Student: The target is a DUF6950 domain-containing protein from Rhodospirillales bacterium 39-66-50, and the binder is a nanobody.

Target sequence: MRRIEGWERRFADYLLARKDIPFEWGANDCATFMFGAVATITGQAMRPVTWSSALEAARVIEADGGLGNAACAPLGRPSQNWREIRRGDVATIDQDGRPAICVCTGQTLCGPGPNGLEHLPLDRAINVWKVG

Starting nanobody: QVQLQESGGGLVQAGGSLRLSCAVSGSISSPVQTGWYRQAPGKQREFVASISKGGRINYRDSVKGRFTISRDNAKNTVYLQMNSLKPEDTAVYYCNADARLPGRLFLPDPYWGQGTQVTVSS

Backbone model:
Amino acid sequence: MRRIEGWERRFADYLLARKDIPFEWGANDCATFMFGAVATITGQAMRPVTWSSALEAARVIEADGGLGNAACAPLGRPSQNWREIRRGDVATIDQDGRPAICVCTGQTLCGPGPNGLEHLPLDRAINVWKVG
Amino acid sequence: QVQLQESGGGLVQAGGSLRLSCAVSGSISSPVQTGWYRQAPGKQREFVASISKGGRINYRDSVKGRFTISRDNAKNTVYLQMNSLKPEDTAVYYCNADARLPGRLFLPDPYWGQGTQVTVSS
């Protein structure tokens, strides 16, 4: 995948548009948020993986051998070095066996929360996928 | 901690109605989704209905038009109005909330009530 011309402004606009959009399965969950960010940055749509509940997500993640395998495989092989992450790249985090997909803002990892976008430190990234 | 308390189950004849209630409480501001699942003996827990924080509603096809999910945000309570009940609706009905702790990027976890029995006699 390649980043398109003007991707920085497009990505900033994408983040701003979703700043206050709450988490919603299938519309604005960690996977669909990442798919939208990747499409914004590269102009290429990923094949979406959707689920409608925490129970369904857990079943799919287990069946596919992890959240990265379920949703991030089209991005290629991940790095395990969080210091390699750049603005617009994708990461997974894990907290007490609870995975999530995040997108790097440059200074943070972000993803949708109950009241809008939430942010975590970059060193929480377990796997990192380069976008473009 | 998130706590869910169901009420309103019981025994009813086919064609009858029941209204289930679920009070959601705990240390989180609100779940991202609440809803109802059911489980008959020897079967997997199956989806019945959900309502997202933003108000998007989904139903299992077999209950669409007969069941109505609604929410009272002031009381943190979700309801399932069940009309035109059939013997195949017999199950333990579980209130569900998908929630996660503030400031985290976790996938929401499912939280469950203890369940309320609904029995529909033919």
């Amino acid at each position: 995948m390649r980043r398109i011309e003007g991707w920085e402004r497009r990505f900033a606009d994408y983040l701003l548009a979703r700043k206050d959009i709450p988490f919603e399965w299938g519309a604005n969950d960690c996977a669909t948020f990442m798919f939208g960010a990747v499409a914004t940055i590269t102009g290429q749509a990923m094949r979406p993986v959707t689920w409608s509940s925490a129970l369904e997500a857990a079943r799919v993640i287990e069946a596919d051998g992890g959240l990265g395998n379920a949703a991030c495989a089209p991005l290629g092989r991940p790095s395990q070095n969080w210091r390699e992450i750049r603005r617009g790249d994708v990461a997974t985090i894990d907290q007490d066996g609870r995975p999530a997909i995040c997108v790097c803002t440059g200074q943070t990892l972000c993803g949708p929360g109950p009241n809008g976008l939430e942010h975590l430190p970059l060193d929480r990234a377990i796997n990192v996928w380069k976008v473009g | 901690q998130v706590q869910l308390q169901e009420s309103g189950g019981g025994l009813v004849q086919a064609g009858g109605s029941l209204r289930l209630s679920c009070a959601v409480s705990g240390s989180i501001s609100s779940p991202v989704q609440t809803g109802w699942y059911r489980q008959a003996p020897g079967k997997q827990r199956e989806f019945v209905a959900s309502i997202s924080k933003g108000g998007r509603i989904n139903y299992r096809d077999s209950v669409k038009g007969r069941f109505t999910i609604s929410r009272d945000n002031a009381k943190n309570t979700v309801y399932l109005q069940m009309n035109s009940l059939k013997p195949e609706d017999t199950a333990v009905y579980y209130c569900n909330a998908d929630a996660r702790l503030p400031g985290r990027l976790f996938l929401p976890d499912p939280y469950w009530g203890q369940g309320t029995q609904v029995t529909v006699s033919s």

Where do they meet?

Tutor: The site includes target loop residues F23 to W25 and P114, helical A54 and L55, and strands bearing I93, R98, E118 and L120. Numbering runs sequentially along each chain, without an antibody scheme. Every structure and binding effect here is computed, not measured.

Student: The first mutant is L to G at position 105, in the binder's CDR3 loop. The leucine rests against target C102, C110, G111, E118 and L120. Would binding be unaffected?

Tutor: Essentially, the prediction says, so the parent sequence, our best design so far, stays. Glycine only grazes target I93, Q95 and L120, but its neighbours gain backbone hydrogen bonds to target Q95 and R124, which may compensate.

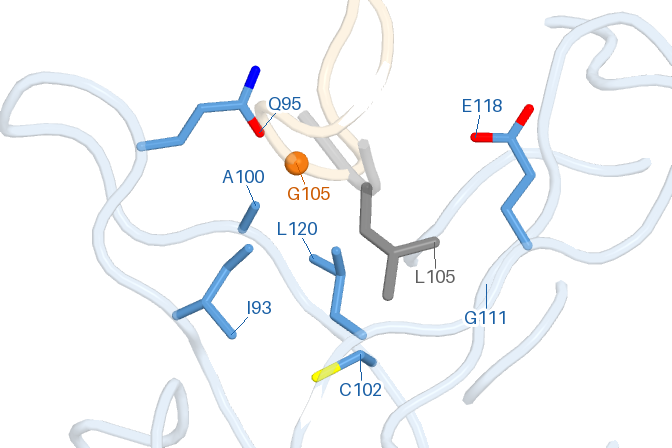
L to G at position 105, with the old side chain gray, the new residue orange and target residues, including C102 and L120, blue. Each close-up shows one of several predicted models, with close polar atoms joined by dashes; a bond that most other predictions lack is treated as absent in the text.

Student: Take S to Y at position 52, in CDR2 against target E24, with L to Y at position 105, on the target's strands. Does predicted binding strengthen or weaken?

Tutor: It is predicted to weaken. Binder Y52 keeps target E24 and Y105 keeps target L120, but binder Q33 and K53 lose hydrogen bonds. The bulkier rings may disturb the fit, though neither is tested alone.

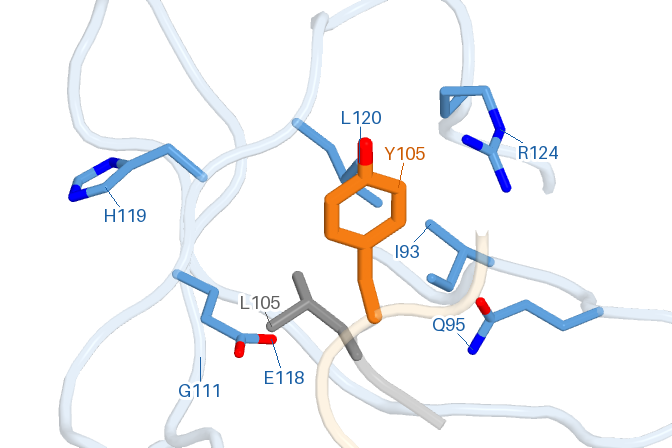
L to Y at position 105, near target Q95 and L120.

Student: Would R to T at position 104, in CDR3 against target Q95, bind weaker or stronger?

Tutor: Stronger, by prediction, and this becomes the parent sequence. Threonine makes no lasting target contact here, so the contacts leave the gain unexplained.

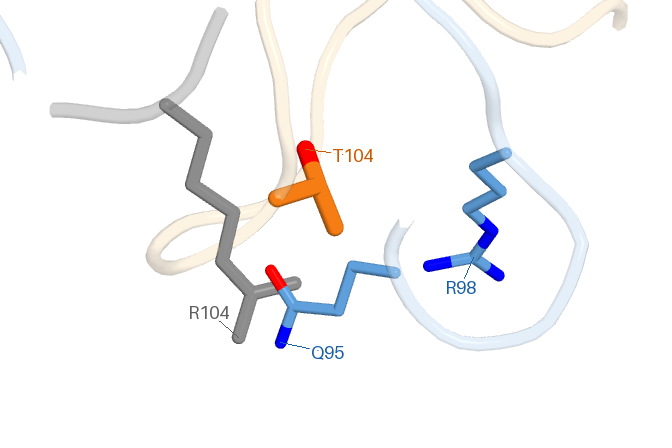
R to T at position 104, with the old binder overlaid on the new pose, near target Q95 and R98.

Student: My colleague thinks P to S at position 110, in CDR3 against target A54, binds more poorly. Your opinion?

Tutor: The prediction agrees. Serine only brushes target A54 and L55, suggesting that proline's ring supplies useful packing or loop shape.

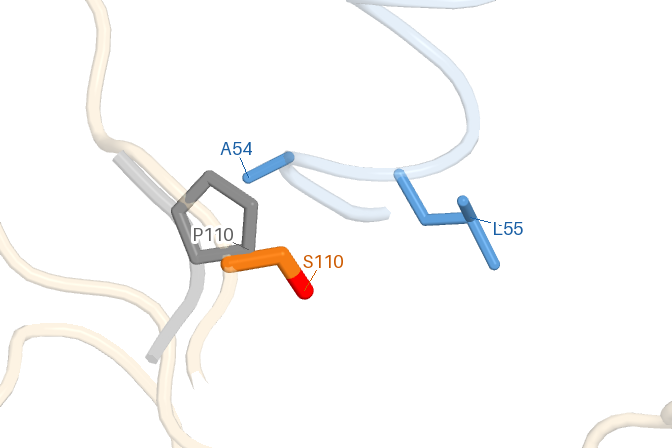
P to S at position 110, beside target A54 and L55.

Student: Next come L to Q at position 105 and P to D at position 108. In this parent, the leucine touches target L120, and the proline target F23 and W25. Is binding unaffected?

Tutor: No, predicted binding drops sharply, with no reliable pose. A charge against those aromatic rings could be costly, but the two effects cannot be separated.

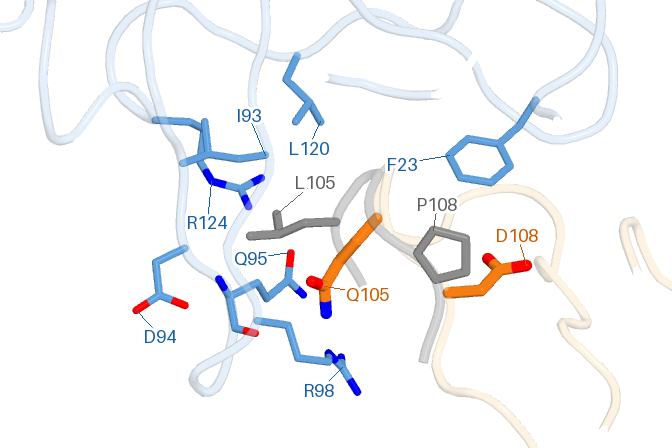
L to Q at position 105 and P to D at position 108, near target F23 and L120.

Student: In CDR3, consider P to G at position 102, which has no steady contact, with D to E at position 109, salt-bridged to target R98. Does that strengthen or weaken binding?

Tutor: It is predicted to strengthen it, and both replacements join the parent sequence. Both new residues merely skim target R98, while binder K53 gains packing against target P114 and binder Y37 loses its hydrogen bond to target S53. Perhaps the loop settles more comfortably; neither replacement earns individual credit.

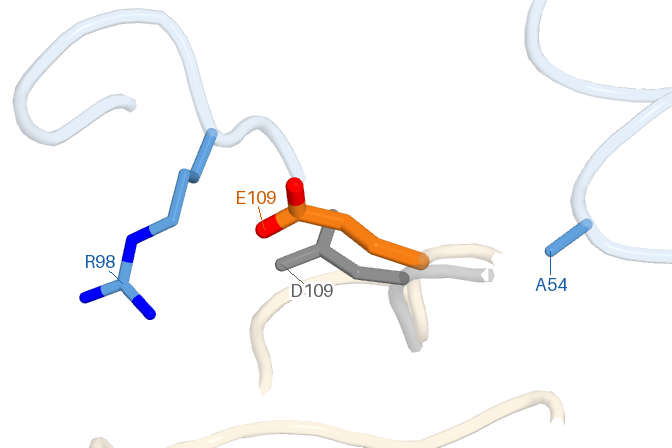
D to E at position 109, near target A54 and R98.

Student: Would P to I at position 110, against target A54, be weaker or stronger than this parent?

Tutor: Much weaker, as modelled. Isoleucine still touches target A54, while binder K53 loses its packing on target P114. Proline's backbone constraint may matter more than nonpolar contact alone.

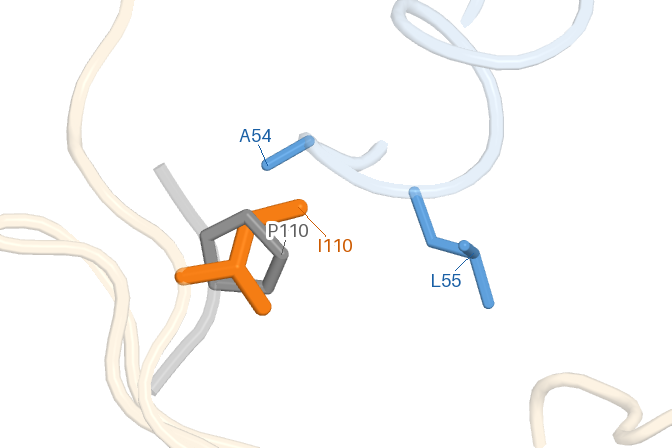
P to I at position 110, beside target A54 and L55.

Student: Now R to T at position 56, in CDR2 against target E24, accompanies L to G at position 105. That leucine currently lies across the target's strands, with a backbone hydrogen bond to target E118. My colleague wonders whether binding is poorer, comparable or better.

Tutor: Poorer, in the prediction. Threonine hydrogen-bonds to target E24, but glycine makes little contact, and binder L107 loses its hold on target W25 and P99. Glycine alone is tolerated in the starting design, so the cause may be the threonine or the changed loop.

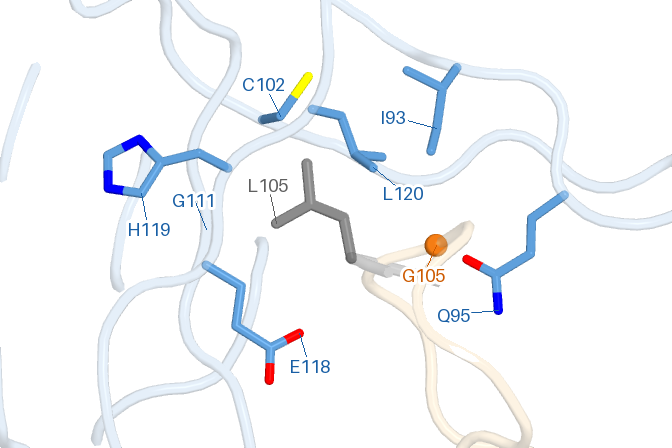
L to G at position 105, near target I93, E118 and L120.

Student: Binder L107, in CDR3, touches target W25 and C30 and shares a backbone hydrogen bond with target P99. Would L to Y at position 107 leave binding unaffected?

Tutor: No, computed binding falls steeply. Tyrosine keeps target W25 but trades C30 and P99 for A57 and I61, probably because its ring cannot fit where leucine sits.

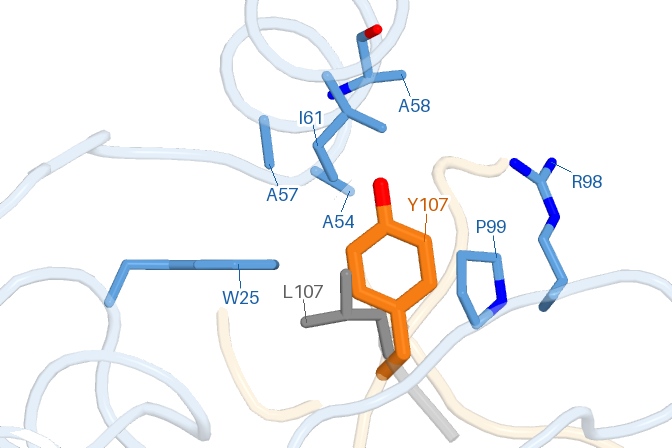
L to Y at position 107, among target W25, A57, I61 and P99.

Student: Does R to G at position 56, beside target E24, with L to A at position 107, beside target W25 and C30, strengthen or weaken binding?

Tutor: It is predicted to weaken it greatly, and no dependable pose emerges. Alanine may leave a cavity, although losing the arginine could contribute.

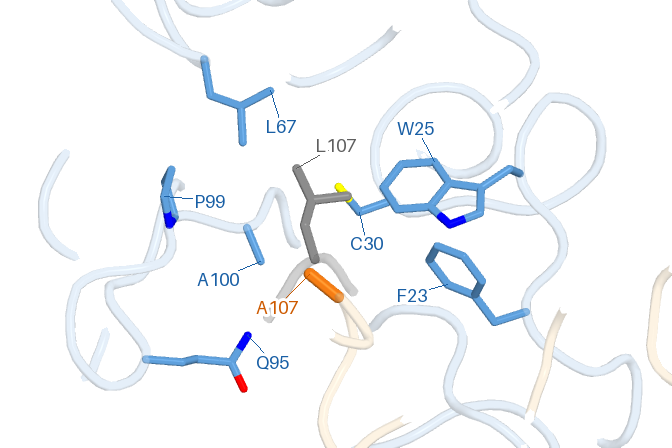
L to A at position 107, near target W25, C30 and P99.

Student: In CDR3, take R to Y at position 100, salt-bridged to target E118, with P to V at position 108, against target F23 and W25. Weaker or stronger?

Tutor: Far weaker, by prediction. Valine keeps both aromatic partners and tyrosine reaches target F23, G113 and P114, but the salt bridge disappears and the pose shifts. Lost charge pairing or altered loop shape could be responsible.

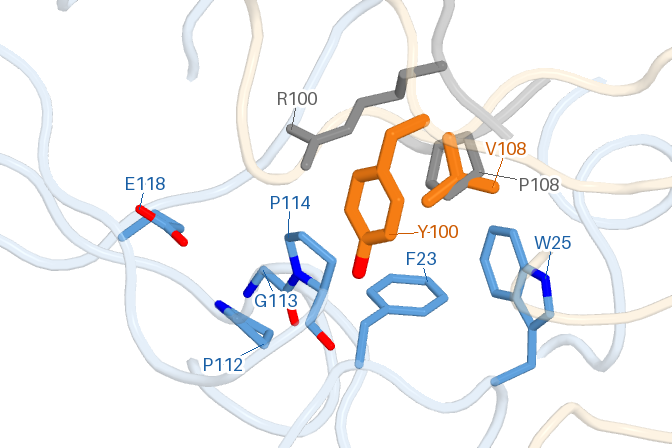
R to Y at position 100 and P to V at position 108, near target F23, W25, P114 and E118.

Student: For L to P at position 105, where leucine spans the target's strands and bonds to target E118, my colleague guesses poorer binding. Is that so?

Tutor: Yes, modelled binding declines. Proline retains only the packing on target L120. Since glycine is tolerated earlier, I suspect proline's rigidity and missing backbone NH more than the lost bulk.

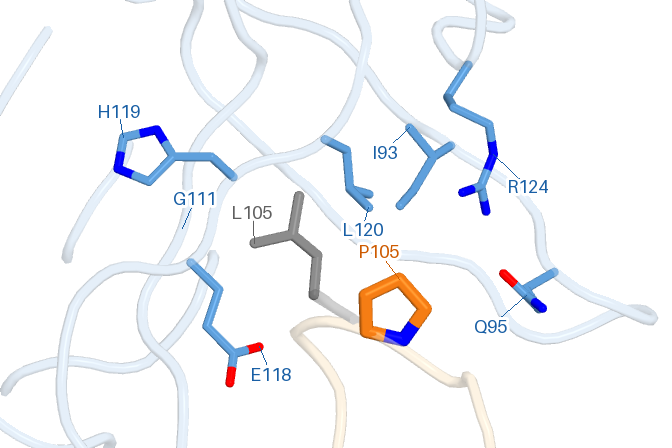
L to P at position 105, near target E118 and L120.

Student: Would F to N at position 106, against target I93, D94, Q95 and R98, with P to W at position 110, against target A54, leave binding unchanged?

Tutor: No, a large drop is predicted, with no trustworthy pose. Asparagine may sacrifice nonpolar packing and tryptophan may distort CDR3, but their shares are unknown.

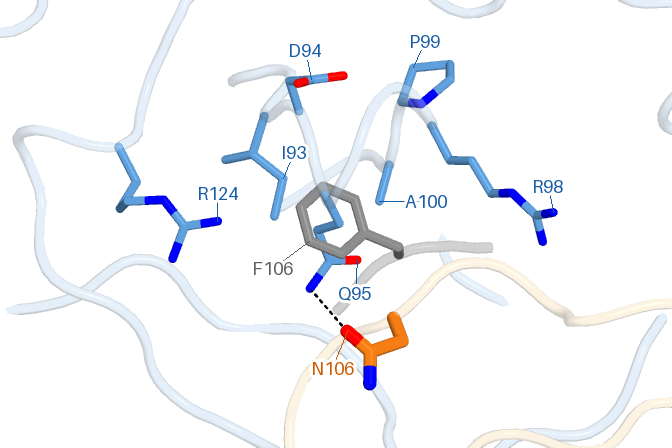
F to N at position 106, near target I93, Q95 and R98.

Student: Does K to I at position 53, in CDR2 against target P114, strengthen or weaken binding?

Tutor: It is predicted to weaken it severely, leaving the binder's placement uncertain. This target loop may suit lysine's long, flexible chain and charged tip better than a branched hydrocarbon.

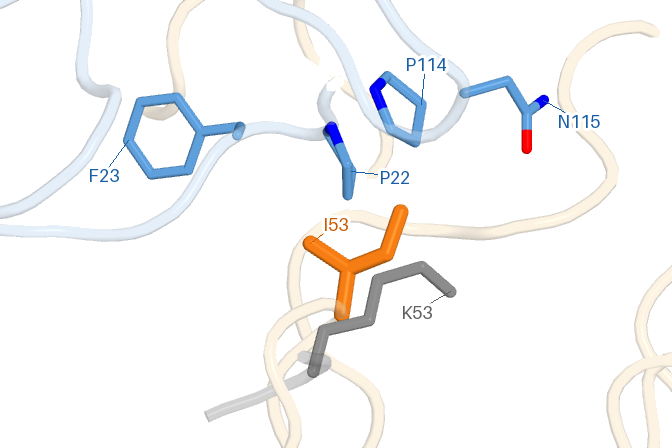
K to I at position 53, near target P114 and N115.

Student: Consider R to D at position 56, beside target E24, with D to M at position 98. That CDR3 aspartate hydrogen-bonds to target W25 and the backbone of target A54. Weaker or stronger?

Tutor: Much weaker is the expectation, without a credible pose. The new aspartate might repel target E24, and methionine is ill suited to those hydrogen bonds; either could matter.

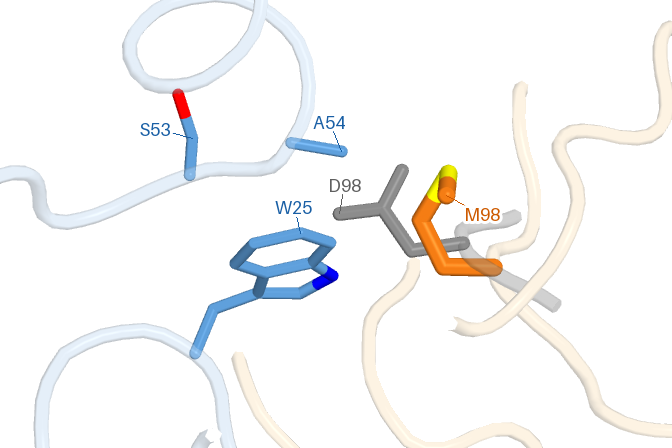
D to M at position 98, near target W25 and A54.

Student: My colleague asks how P to V at position 110, against target A54, compares with the parent sequence. What is your view?

Tutor: It is predicted to bind far more poorly. Valine scarcely reaches target A54, and binder K53 and L105 lose packing too, again suggesting that proline organizes the loop.

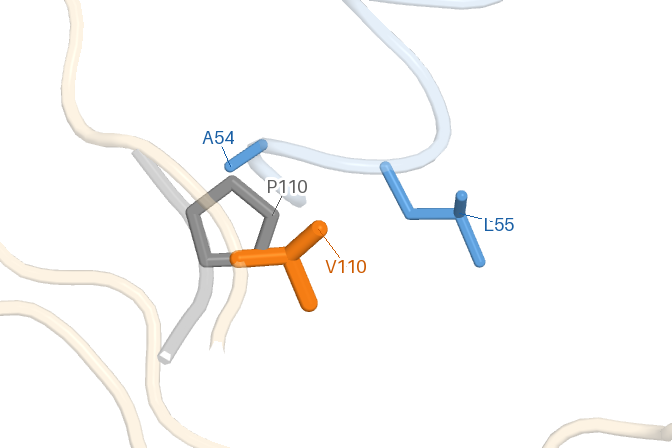
P to V at position 110, beside target A54 and L55.

Student: Would F to L at position 106, against target I93, D94, Q95 and R98, leave binding unaffected?

Tutor: Yes, predicted binding is about equal, and the parent sequence stays. Leucine keeps all those partners except D94, so an aromatic ring seems unnecessary.

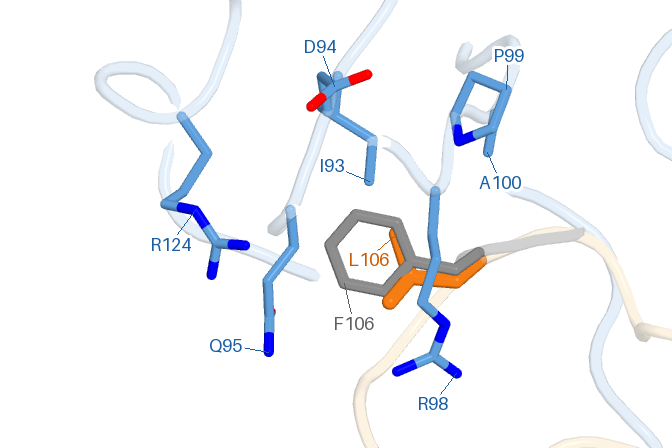
F to L at position 106, near target I93, Q95 and R98.

Student: Does D to L at position 98, hydrogen-bonded to target W25 and A54, strengthen or weaken binding?

Tutor: It is predicted to weaken it drastically, with no settled pose. Leucine resembles aspartate in shape, but its side chain accepts no hydrogen bonds, which suggests those bonds anchor the binder.

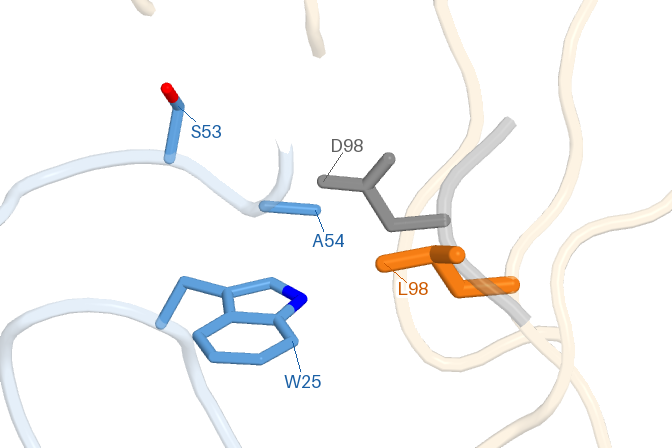
D to L at position 98, near target W25, S53 and A54.

Student: Which design is best overall?

Tutor: The one carrying P to G at position 102, R to T at position 104 and D to E at position 109. It is predicted to bind far better than the start, with a confidently modelled interface where binder T104 now touches target E118 and L120.

Final sequence: QVQLQESGGGLVQAGGSLRLSCAVSGSISSPVQTGWYRQAPGKQREFVASISKGGRINYRDSVKGRFTISRDNAKNTVYLQMNSLKPEDTAVYYCNADARLGGTLFLPEPYWGQGTQVTVSS

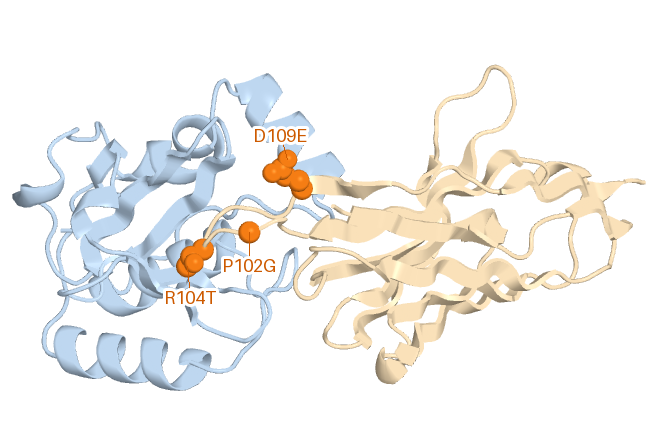
The final complex, with the target pale blue, the binder pale orange and side chains differing from the start as orange spheres.

Student: What does this target want from a binder?

Tutor: The predictions favor a hydrogen-bonding aspartate at binder position 98, leucine at 107 against target W25 and C30, proline at 110 beside target A54, and lysine at 53 against target P114. Binder R56, R100 and P108 also look worth keeping, though that evidence comes only from paired replacements.

Position 106 accepts phenylalanine or leucine, and 105 accepts leucine or, in the starting loop, glycine. Threonine is favored at 104, as is glycine at 102 together with glutamate at 109. The predictions argue against nonpolar side chains at 98, isoleucine at 53, proline at 105, tyrosine at 107, and giving up proline at 110.